A nanobody against a putative quinol monooxygenase

One arginine on a strand of the target stands out: the starting nanobody meets it with two aspartates, an isoleucine and a stretch of backbone. The target is a putative quinol monooxygenase from Phenylobacterium sp., possibly a single domain of it. Every structure and change in binding described here is computed, and none was measured in a laboratory.

Target sequence: MGIGLVVRLKVHPGKGPEFEAAFARQAAGVRANEKGNKLYQLVRSREDKDVYVVMELYDGEADLAVHRDAPHMVENRGVIGPLVAERLGFEIFDAC

Starting nanobody: QVQLVESGGGSVQAGGSLRLSCAASGSTIKLYAMGWFRQAPGKEREGVAALSTDDGSTWYADSVKGRFTVSLDNAKNTVYLQMNSLKPEDTALYYCAAAWILGLLSLSERGYVYWGQGTQVTVSA

Predicted starting complex, target first:
């Protein structure tokens, strides 16, 4: 059963371009190394330019486990993390 | 900058319990996932448990599920590891660590940026 994730993040003022660039590198790692990932998309809020959503889809629990500890994810945490001022939301869904 | 200090280690007999504490200072832990790691003699350090301080969600290594519980006291800026039904193989130096909160919780040490000095847990047969 497919699994969706939605992560809502607020970045520090002025850090949007740097965050987008760092995220793009992380997303390339996901696409190259995670066969079970079907969506890994960053979107920016039209209402608050410092707010972003990451939309993710995985084929199943095993693929989510691969993503959780993947080298490209854990290595980028120290780059992306300091750019984020707050995690506004984190939610897991069943795909329909 | 976050400084982490572990306490609560010691010696117990198999089947016993210990509660480890990780007191954080320097800044709020609100931005961090807090993790517990352990290193037994001659082994690589391994992740044991993690907690997201913003929503309280947790993640555990399979080897400790049902025996260990990680928890948060926001007022004291402190994370705990309650260890029950201890086994000799739980003997290790236990570390508290912090990583930025982003997506899923991880037990890979590479994602953790601040580390305590460790507290020893010894479980005798």
């Amino acid at each position: 059963m497919g699994i969706g994730l939605v992560v809502r993040l607020k970045v520090h003022p002025g850090k949007g371009p740097e965050f987008e660039a760092a995220f793009a590198r992380q997303a390339a790692g996901v696409r190259a190394n995670e066969k079970g990932n079907k969506l890994y998309q960053l979107v920016r809020s039209r209402e608050d330019k410092d707010v972003y959503v990451v939309m993710e889809l995985y084929d199943g629990e095993a693929d989510l486990a691969v993503h959780r500890d993947a080298p490209h994810m854990v290595e980028n945490r120290g780059v992306i993390g300091p750019l984020v001022a707050e995690r506004l939301g984190f939610e897991i869904f069943d795909a329909c | 900058q976050v400084q982490l200090v572990e306490s609560g280690g010691g010696s117990v007999q198999a089947g016993g319990s210990l509660r480890l504490s990780c007191a954080a200072s320097g800044s709020t832990i609100k931005l961090y996932a807090m993790g517990w790691f352990r290193q037994a003699p001659g082994k690589e350090r391994e992740g044991v448990a993690a907690l997201s301080t913003d929503d309280g969600s947790t993640w555990y290594a399979d080897s400790v599920k049902g025996r260990f519980t990680v928890s948060l006291d926001n007022a004291k800026n402190t994370v705990y590891l309650q260890m029950n039904s201890l086994k000799p193989e739980d003997t290790a130096l236990y570390y508290c660590a912090a990583a930025w909160i982003l997506g899923l919780l991880s037990l890979s040490e590479r994602g953790y940026v601040y580390w305590g000095q460790g507290t020893q847990v010894t479980v005798s047969a």

Numbering runs sequentially along each chain, without an antibody scheme. Mutations are always in the nanobody, whose CDR2 loop reaches target Arg87 and Arg68 while CDR3 lies across helices and strands. Each mutant is made from, and compared with, the running best, initially the starting design.

In CDR3, Ala99 grazes target Arg77, while Leu102 rests against target Arg77, Ile80, Gly81 and Val84 and hydrogen-bonds to Arg87 through its backbone. Does proline in place of Ala99, with glutamate in place of Leu102, raise binding?

Prediction: It doesn't; it lowers it sharply. The pose changes, Pro99 has no stable contact, and Glu102 hydrogen-bonds to target Tyr40 and His67 near the like charge of Glu56. Charge probably suits the leucine's greasy patch poorly, though either mutation could be responsible.

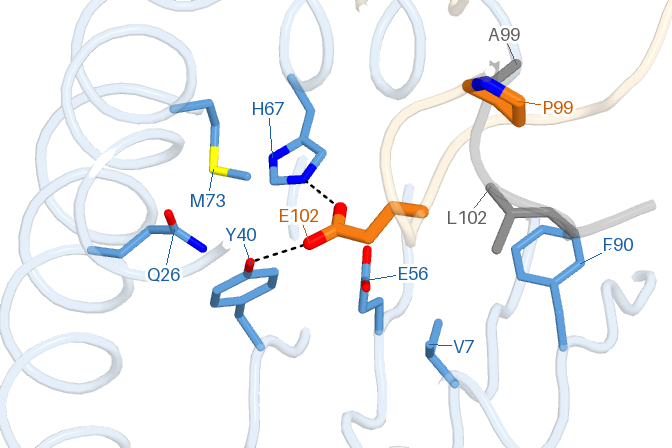
Glu102 and Pro99 (new side chains orange, old gray) with target residues (blue) including Tyr40, Glu56 and His67, the old binder laid onto the new pose. Dashes in these pictures mark polar contacts in a single prediction; the text counts only contacts that most of the models share.

Gly103 in CDR3 makes a backbone hydrogen bond to target Arg87. Is serine in place of Gly103 likely to hurt the interaction?

Prediction: Yes, badly. No reliable pose emerges. The loop may need glycine's small size or unusual backbone freedom here.

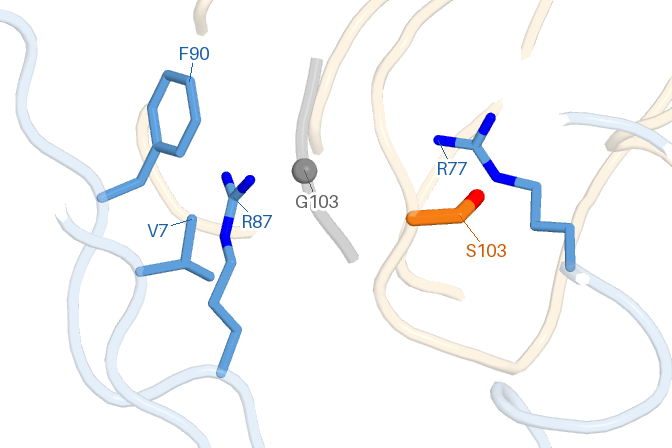
Ser103 with target Val7, Arg77, Arg87 and Phe90, the mutant laid onto the earlier pose.

Leu31 in CDR1 just brushes target Ala85, and Gly111 in CDR3 brushes target Val74 and Arg77. Does isoleucine in place of Leu31, with alanine in place of Gly111, compromise binding?

Prediction: No, it's an improvement, and this becomes the running best. Ile31 remains marginal, but Ala111 settles against Val74 and Arg77. Nanobody Ser52 gains a hydrogen bond to target Arg87, while Leu107 loses its backbone bond to target Asp69. The added methyl plausibly fills a gap, but neither mutation is tested alone.

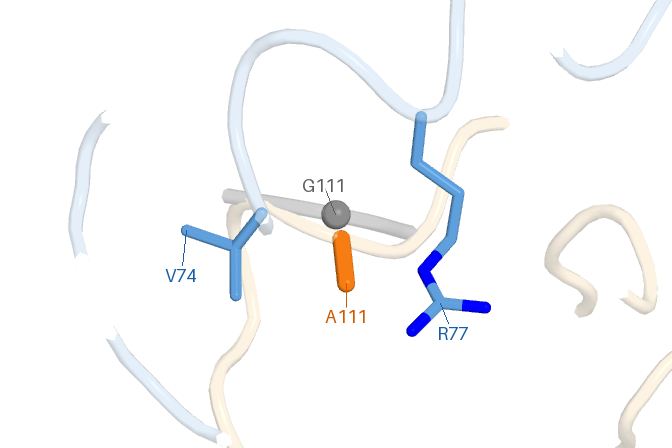
Alanine in place of Gly111, with target Val74 and Arg77.

Any binding penalty from proline in place of Gly103, whose backbone bonds to target Arg87?

Prediction: Yes, a heavy one, with no dependable pose. Proline restricts the backbone and lacks an amide hydrogen, either of which could disturb this loop.

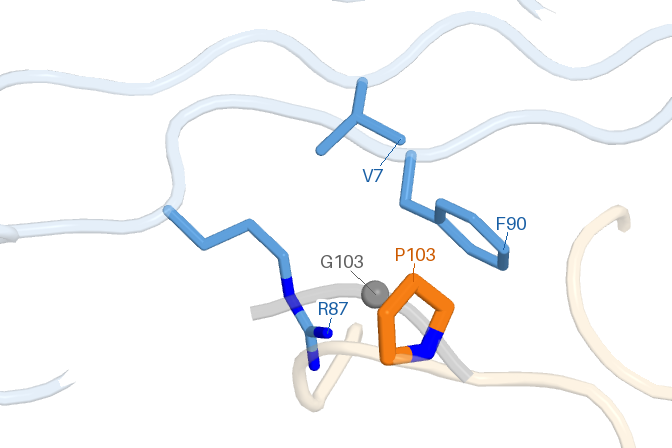
Proline in place of Gly103, with target Val7, Arg87 and Phe90.

Asp55 in CDR2 forms a salt bridge with target Arg87, and Leu102 covers the patch around target Ile80 and Val84. Up, down or flat: how does glutamate in place of Asp55, with asparagine in place of Leu102, affect binding?

Prediction: Far down. The nanobody cannot be placed with confidence. Lengthening the acid may spoil the bridge, and asparagine is a poor match for a nonpolar patch, but their effects cannot be separated.

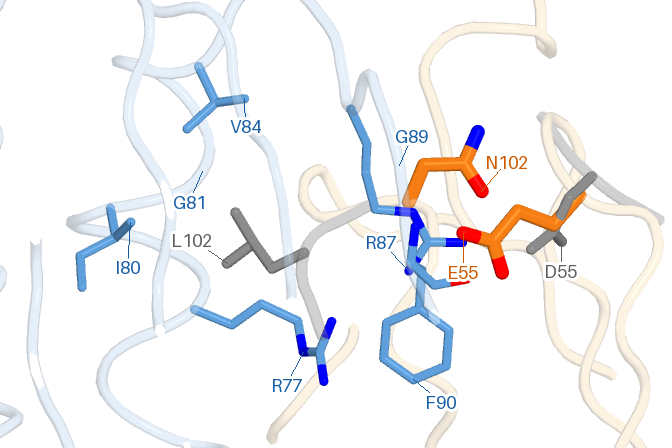
Asn102 and Glu55 with target residues including Ile80, Val84 and Arg87, the mutant laid onto the earlier pose.

Does valine in place of Gly103, beside target Arg87, raise binding?

Prediction: It doesn't; binding falls steeply and the pose is uncertain. With serine and proline faring similarly, the position seems to resist side chains whatever their polarity.

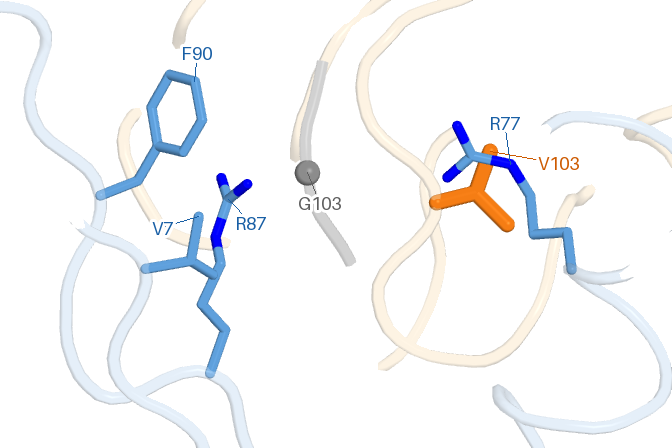
Val103 with target Val7, Arg77, Arg87 and Phe90, the mutant laid onto the earlier pose.

Asp54 supplies CDR2's other salt bridge to target Arg87. Is glutamate in place of Asp54 likely to hurt the interaction?

Prediction: Yes, severely, leaving no trustworthy pose. The charge is unchanged, so the extra methylene presumably misplaces the carboxylate or unsettles the loop.

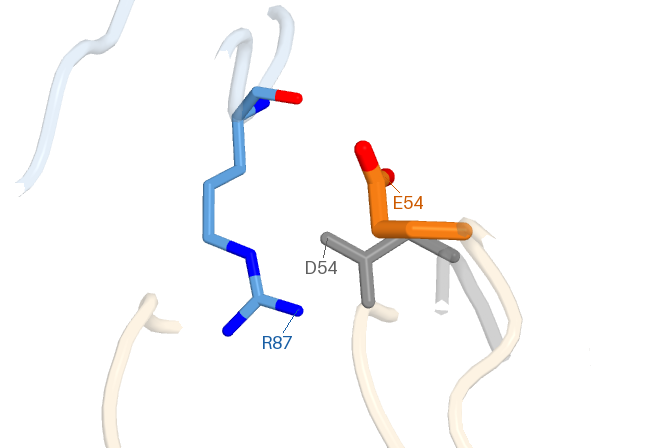
Glutamate in place of Asp54, with target Arg87.

Ser52 in CDR2 and the backbone of Gly103 both hydrogen-bond to target Arg87. Does threonine in place of Ser52, with asparagine in place of Gly103, compromise binding?

Prediction: Yes, greatly, and no convincing pose is found. Asparagine often stands in for glycine in turns, but the other results at 103 suggest it could explain the loss by itself. Threonine's effect is unknown.

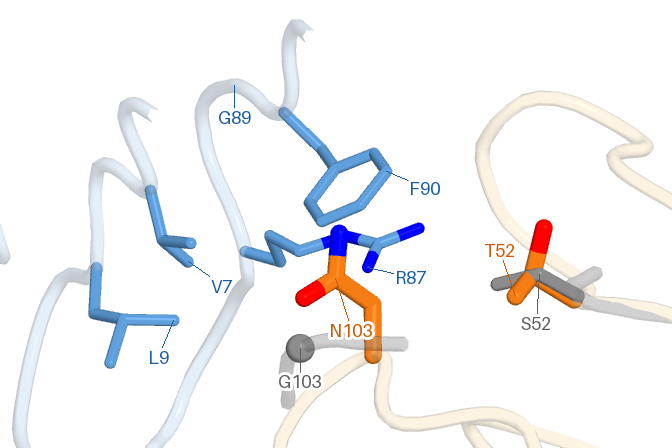
Asn103 and Thr52 with target residues including Val7, Arg87 and Phe90, the mutant laid onto the earlier pose.

Ile101 in CDR3 leans against target Arg87. Any binding penalty from tyrosine in place of Ile101?

Prediction: Yes, a large one, with the pose left in doubt. Aromatic rings can stack with arginine, but this one may be too bulky for such crowded surroundings.

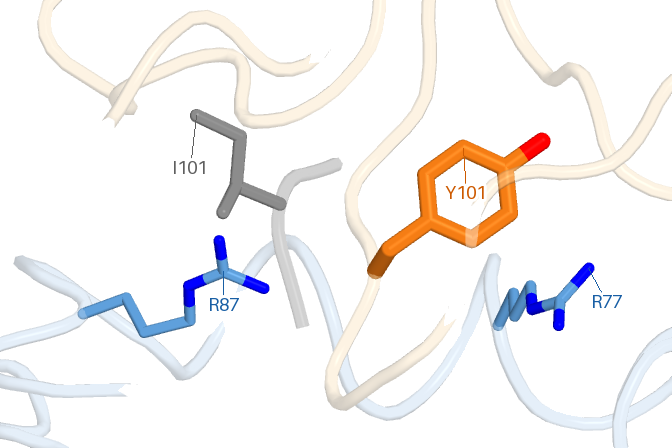
Tyrosine in place of Ile101, with target Arg77 and Arg87.

Trp59 in CDR2 lies against target Arg68. Does alanine in place of Trp59 send binding up, down or leave it flat?

Prediction: Down, by a lot. Ala59 makes no lasting contact and the pose shifts. Nanobody Leu102 trades target Arg77 for Leu9 and Ser106 meets Arg68, but Asp55 and Ile101 both lose target Arg87. The broad ring probably braces the whole arrangement.

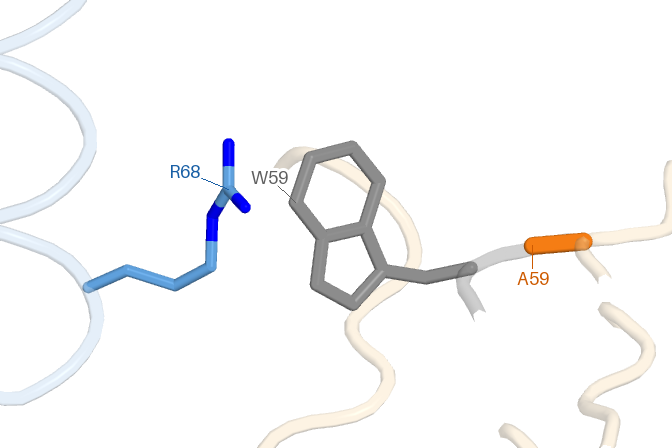
Alanine in place of Trp59, with target Arg68.

Leu104 in CDR3 nestles among target Leu5, Leu64, Arg68 and Phe90, its backbone bonded to Arg77. Does phenylalanine in place of Leu104 raise binding?

Prediction: It doesn't; it lowers it markedly. Phe104 keeps those contacts and adds target His67 and Ile92, so the contacts do not explain the drop. The pocket may fit leucine's shape better than a rigid ring.

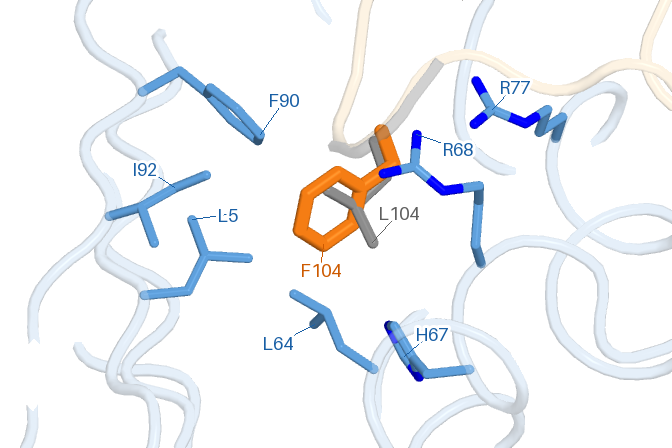
Phenylalanine in place of Leu104, with target residues including Leu5, Leu64, His67, Phe90 and Ile92.

Ser108 in CDR3 only skims target Asp69 and Val74 in the running best. Is arginine in place of Ser108 likely to hurt the interaction?

Prediction: No, it should actually help, and the mutation is carried forward. Arg108 makes firm contact with both residues. Its reach is the likely benefit; positive charge near Asp69 may contribute, though no salt bridge appears.

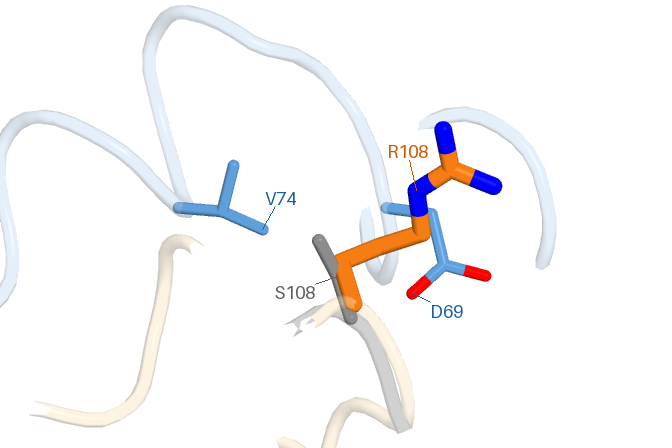
Arginine in place of Ser108, with target Asp69 and Val74.

Leu104's pocket includes the charged target Arg68 alongside Leu5, Leu64 and Phe90. Does glutamate in place of Leu104 compromise binding?

Prediction: Yes, heavily. Glu104 forms a salt bridge with Arg68 and still meets Phe90, but gives up both target leucines and the backbone bond to Arg77. Nanobody Trp59 loses target Arg68, Trp100 its bond to Arg77, and Leu102 its packing there. One ion pair apparently cannot repay the lost hydrophobic fit.

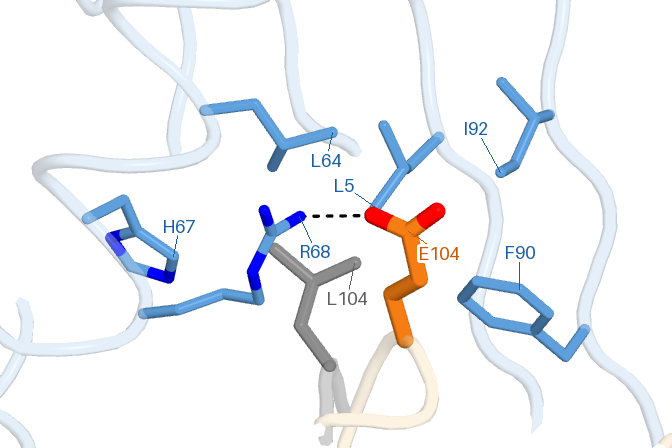
Glutamate in place of Leu104, with target residues including Leu5, Leu64, Arg68 and Phe90.

Leu102 sits against target Arg77, Ile80, Gly81 and Val84. Any binding penalty from aspartate in place of Leu102?

Prediction: Yes, a severe one, and no credible pose remains. This single mutation suggests that the patch needs a nonpolar side chain despite the nearby arginines, consistent with the paired mutants carrying glutamate or asparagine here.

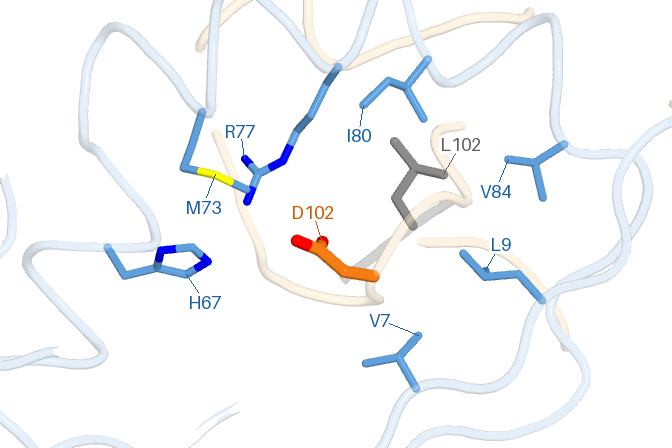
Aspartate in place of Leu102, with target residues including Arg77, Ile80 and Val84.

Up, down or flat: what does proline in place of Ile101, which rests on target Arg87, do to binding?

Prediction: Sharply down, without a settled pose. Proline may distort the backbone leading into Leu102. Together with the tyrosine result, this suggests a need for isoleucine's particular shape.

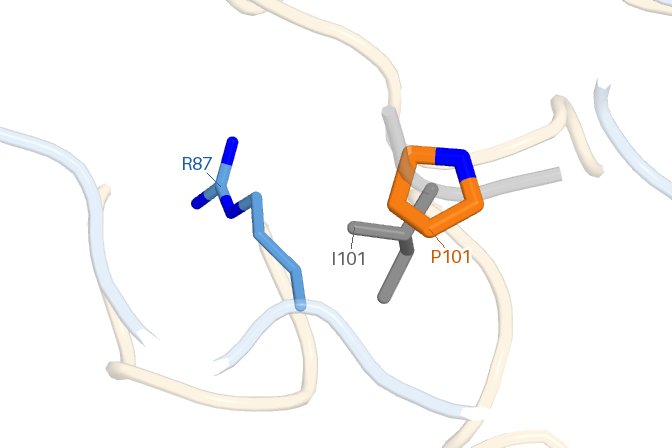
Proline in place of Ile101, with target Arg87.

Leu105 in CDR3 hydrogen-bonds to target Arg68 through its backbone. Does isoleucine in place of Leu105 raise binding?

Prediction: It doesn't; it lowers it greatly. The bond survives, and nanobody Arg108 loses contact with target Val74, which hardly explains so large a fall. Leucine's shape may help support the loop.

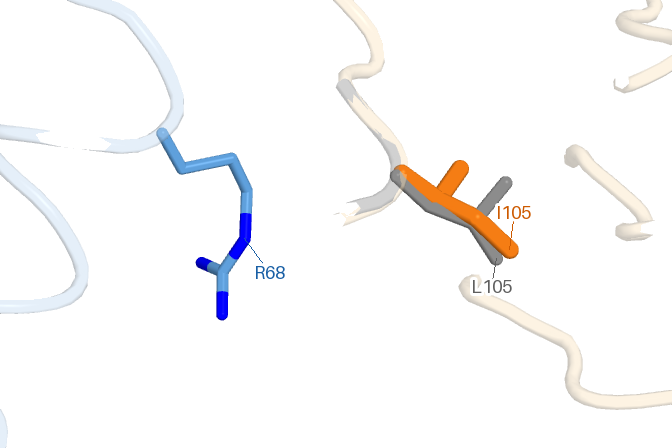
Isoleucine in place of Leu105, with target Arg68.

With Arg108 now present, Leu104 still sits among target Leu5, Leu64, Arg68 and Phe90. Is phenylalanine in place of Leu104 likely to hurt in this setting?

Prediction: Yes, again by a wide margin. The ring retains leucine's contacts and adds target Ile92. Touching more of the target evidently need not mean fitting it better.

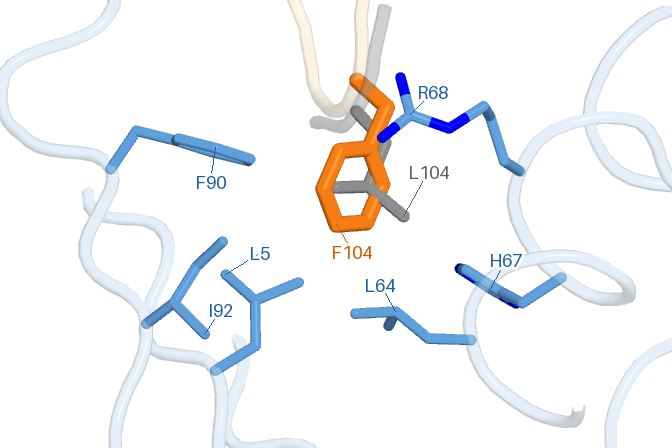
Phenylalanine in place of Leu104, with target residues including Leu5, Leu64, Arg68, Phe90 and Ile92.

Leu105 has its backbone bond to target Arg68, and Leu107 lightly touches target Asp69. Does phenylalanine in place of Leu105, with isoleucine in place of Leu107, compromise binding?

Prediction: Yes, drastically. Phe105 only grazes Arg68, and Ile107 has no consistent contact. In CDR2, Ser52 and Asp55 lose target Arg87 and Trp59 loses Arg68. These leucines may help position the loops, though the blame cannot be divided.

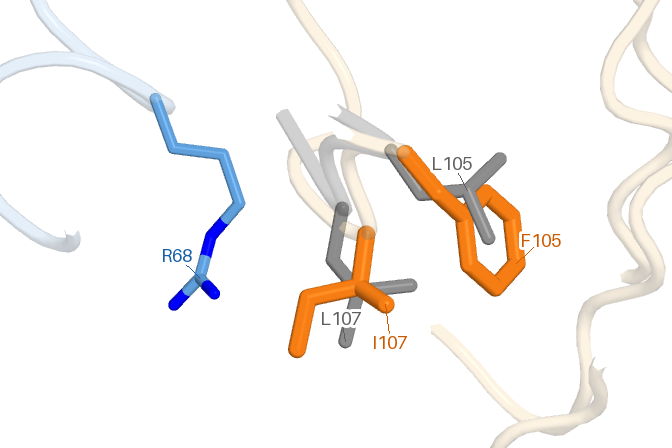
Phenylalanine in place of Leu105 and isoleucine in place of Leu107, with target Arg68.

The best design overall carries Ile31, Arg108 and Ala111. It has a confidently modelled interface and is predicted to bind far better than the start.

Final nanobody: QVQLVESGGGSVQAGGSLRLSCAASGSTIKIYAMGWFRQAPGKEREGVAALSTDDGSTWYADSVKGRFTVSLDNAKNTVYLQMNSLKPEDTALYYCAAAWILGLLSLRERAYVYWGQGTQVTVSA

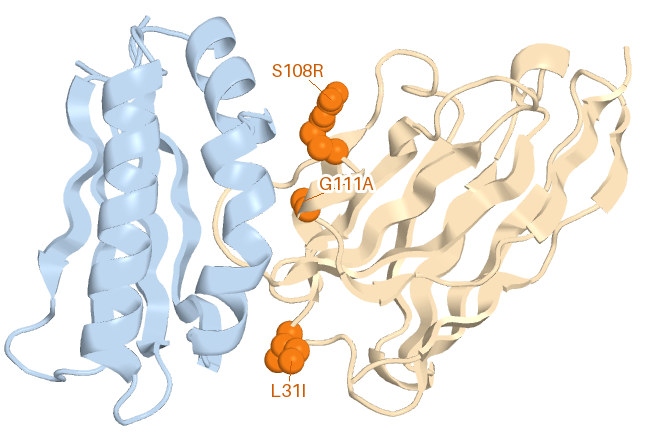
The final complex, target pale blue and nanobody pale orange, with side chains that differ from the start as orange spheres.

What does this target want from a binder?

The predictions favor surrounding target Arg87 with the nanobody's short acids Asp54 and Asp55, the hydroxyl of Ser52, aliphatic Ile101 and the backbone of residues 102 and 103. They favor glycine at 103, and leucines at 102 and 104 for the nonpolar surfaces around target Ile80 and Phe90. Target Arg68 is best met by the ring of Trp59 and the backbone of Leu105. Nanobody Trp100 against target Gly81 and Pro82, Ser106 bonded to Asp69, and Arg110 paired with Glu75 complete the interface, though no mutant tests them.

The predicted gains come where contact was light, beside target Asp69, Val74 and Arg77: arginine at 108 and, perhaps, alanine at 111. The predictions argue against any side chain at 103, acids at 102 or 104, rings at 101 or 104, shrinking Trp59, and even conservative swaps at 54 or 105.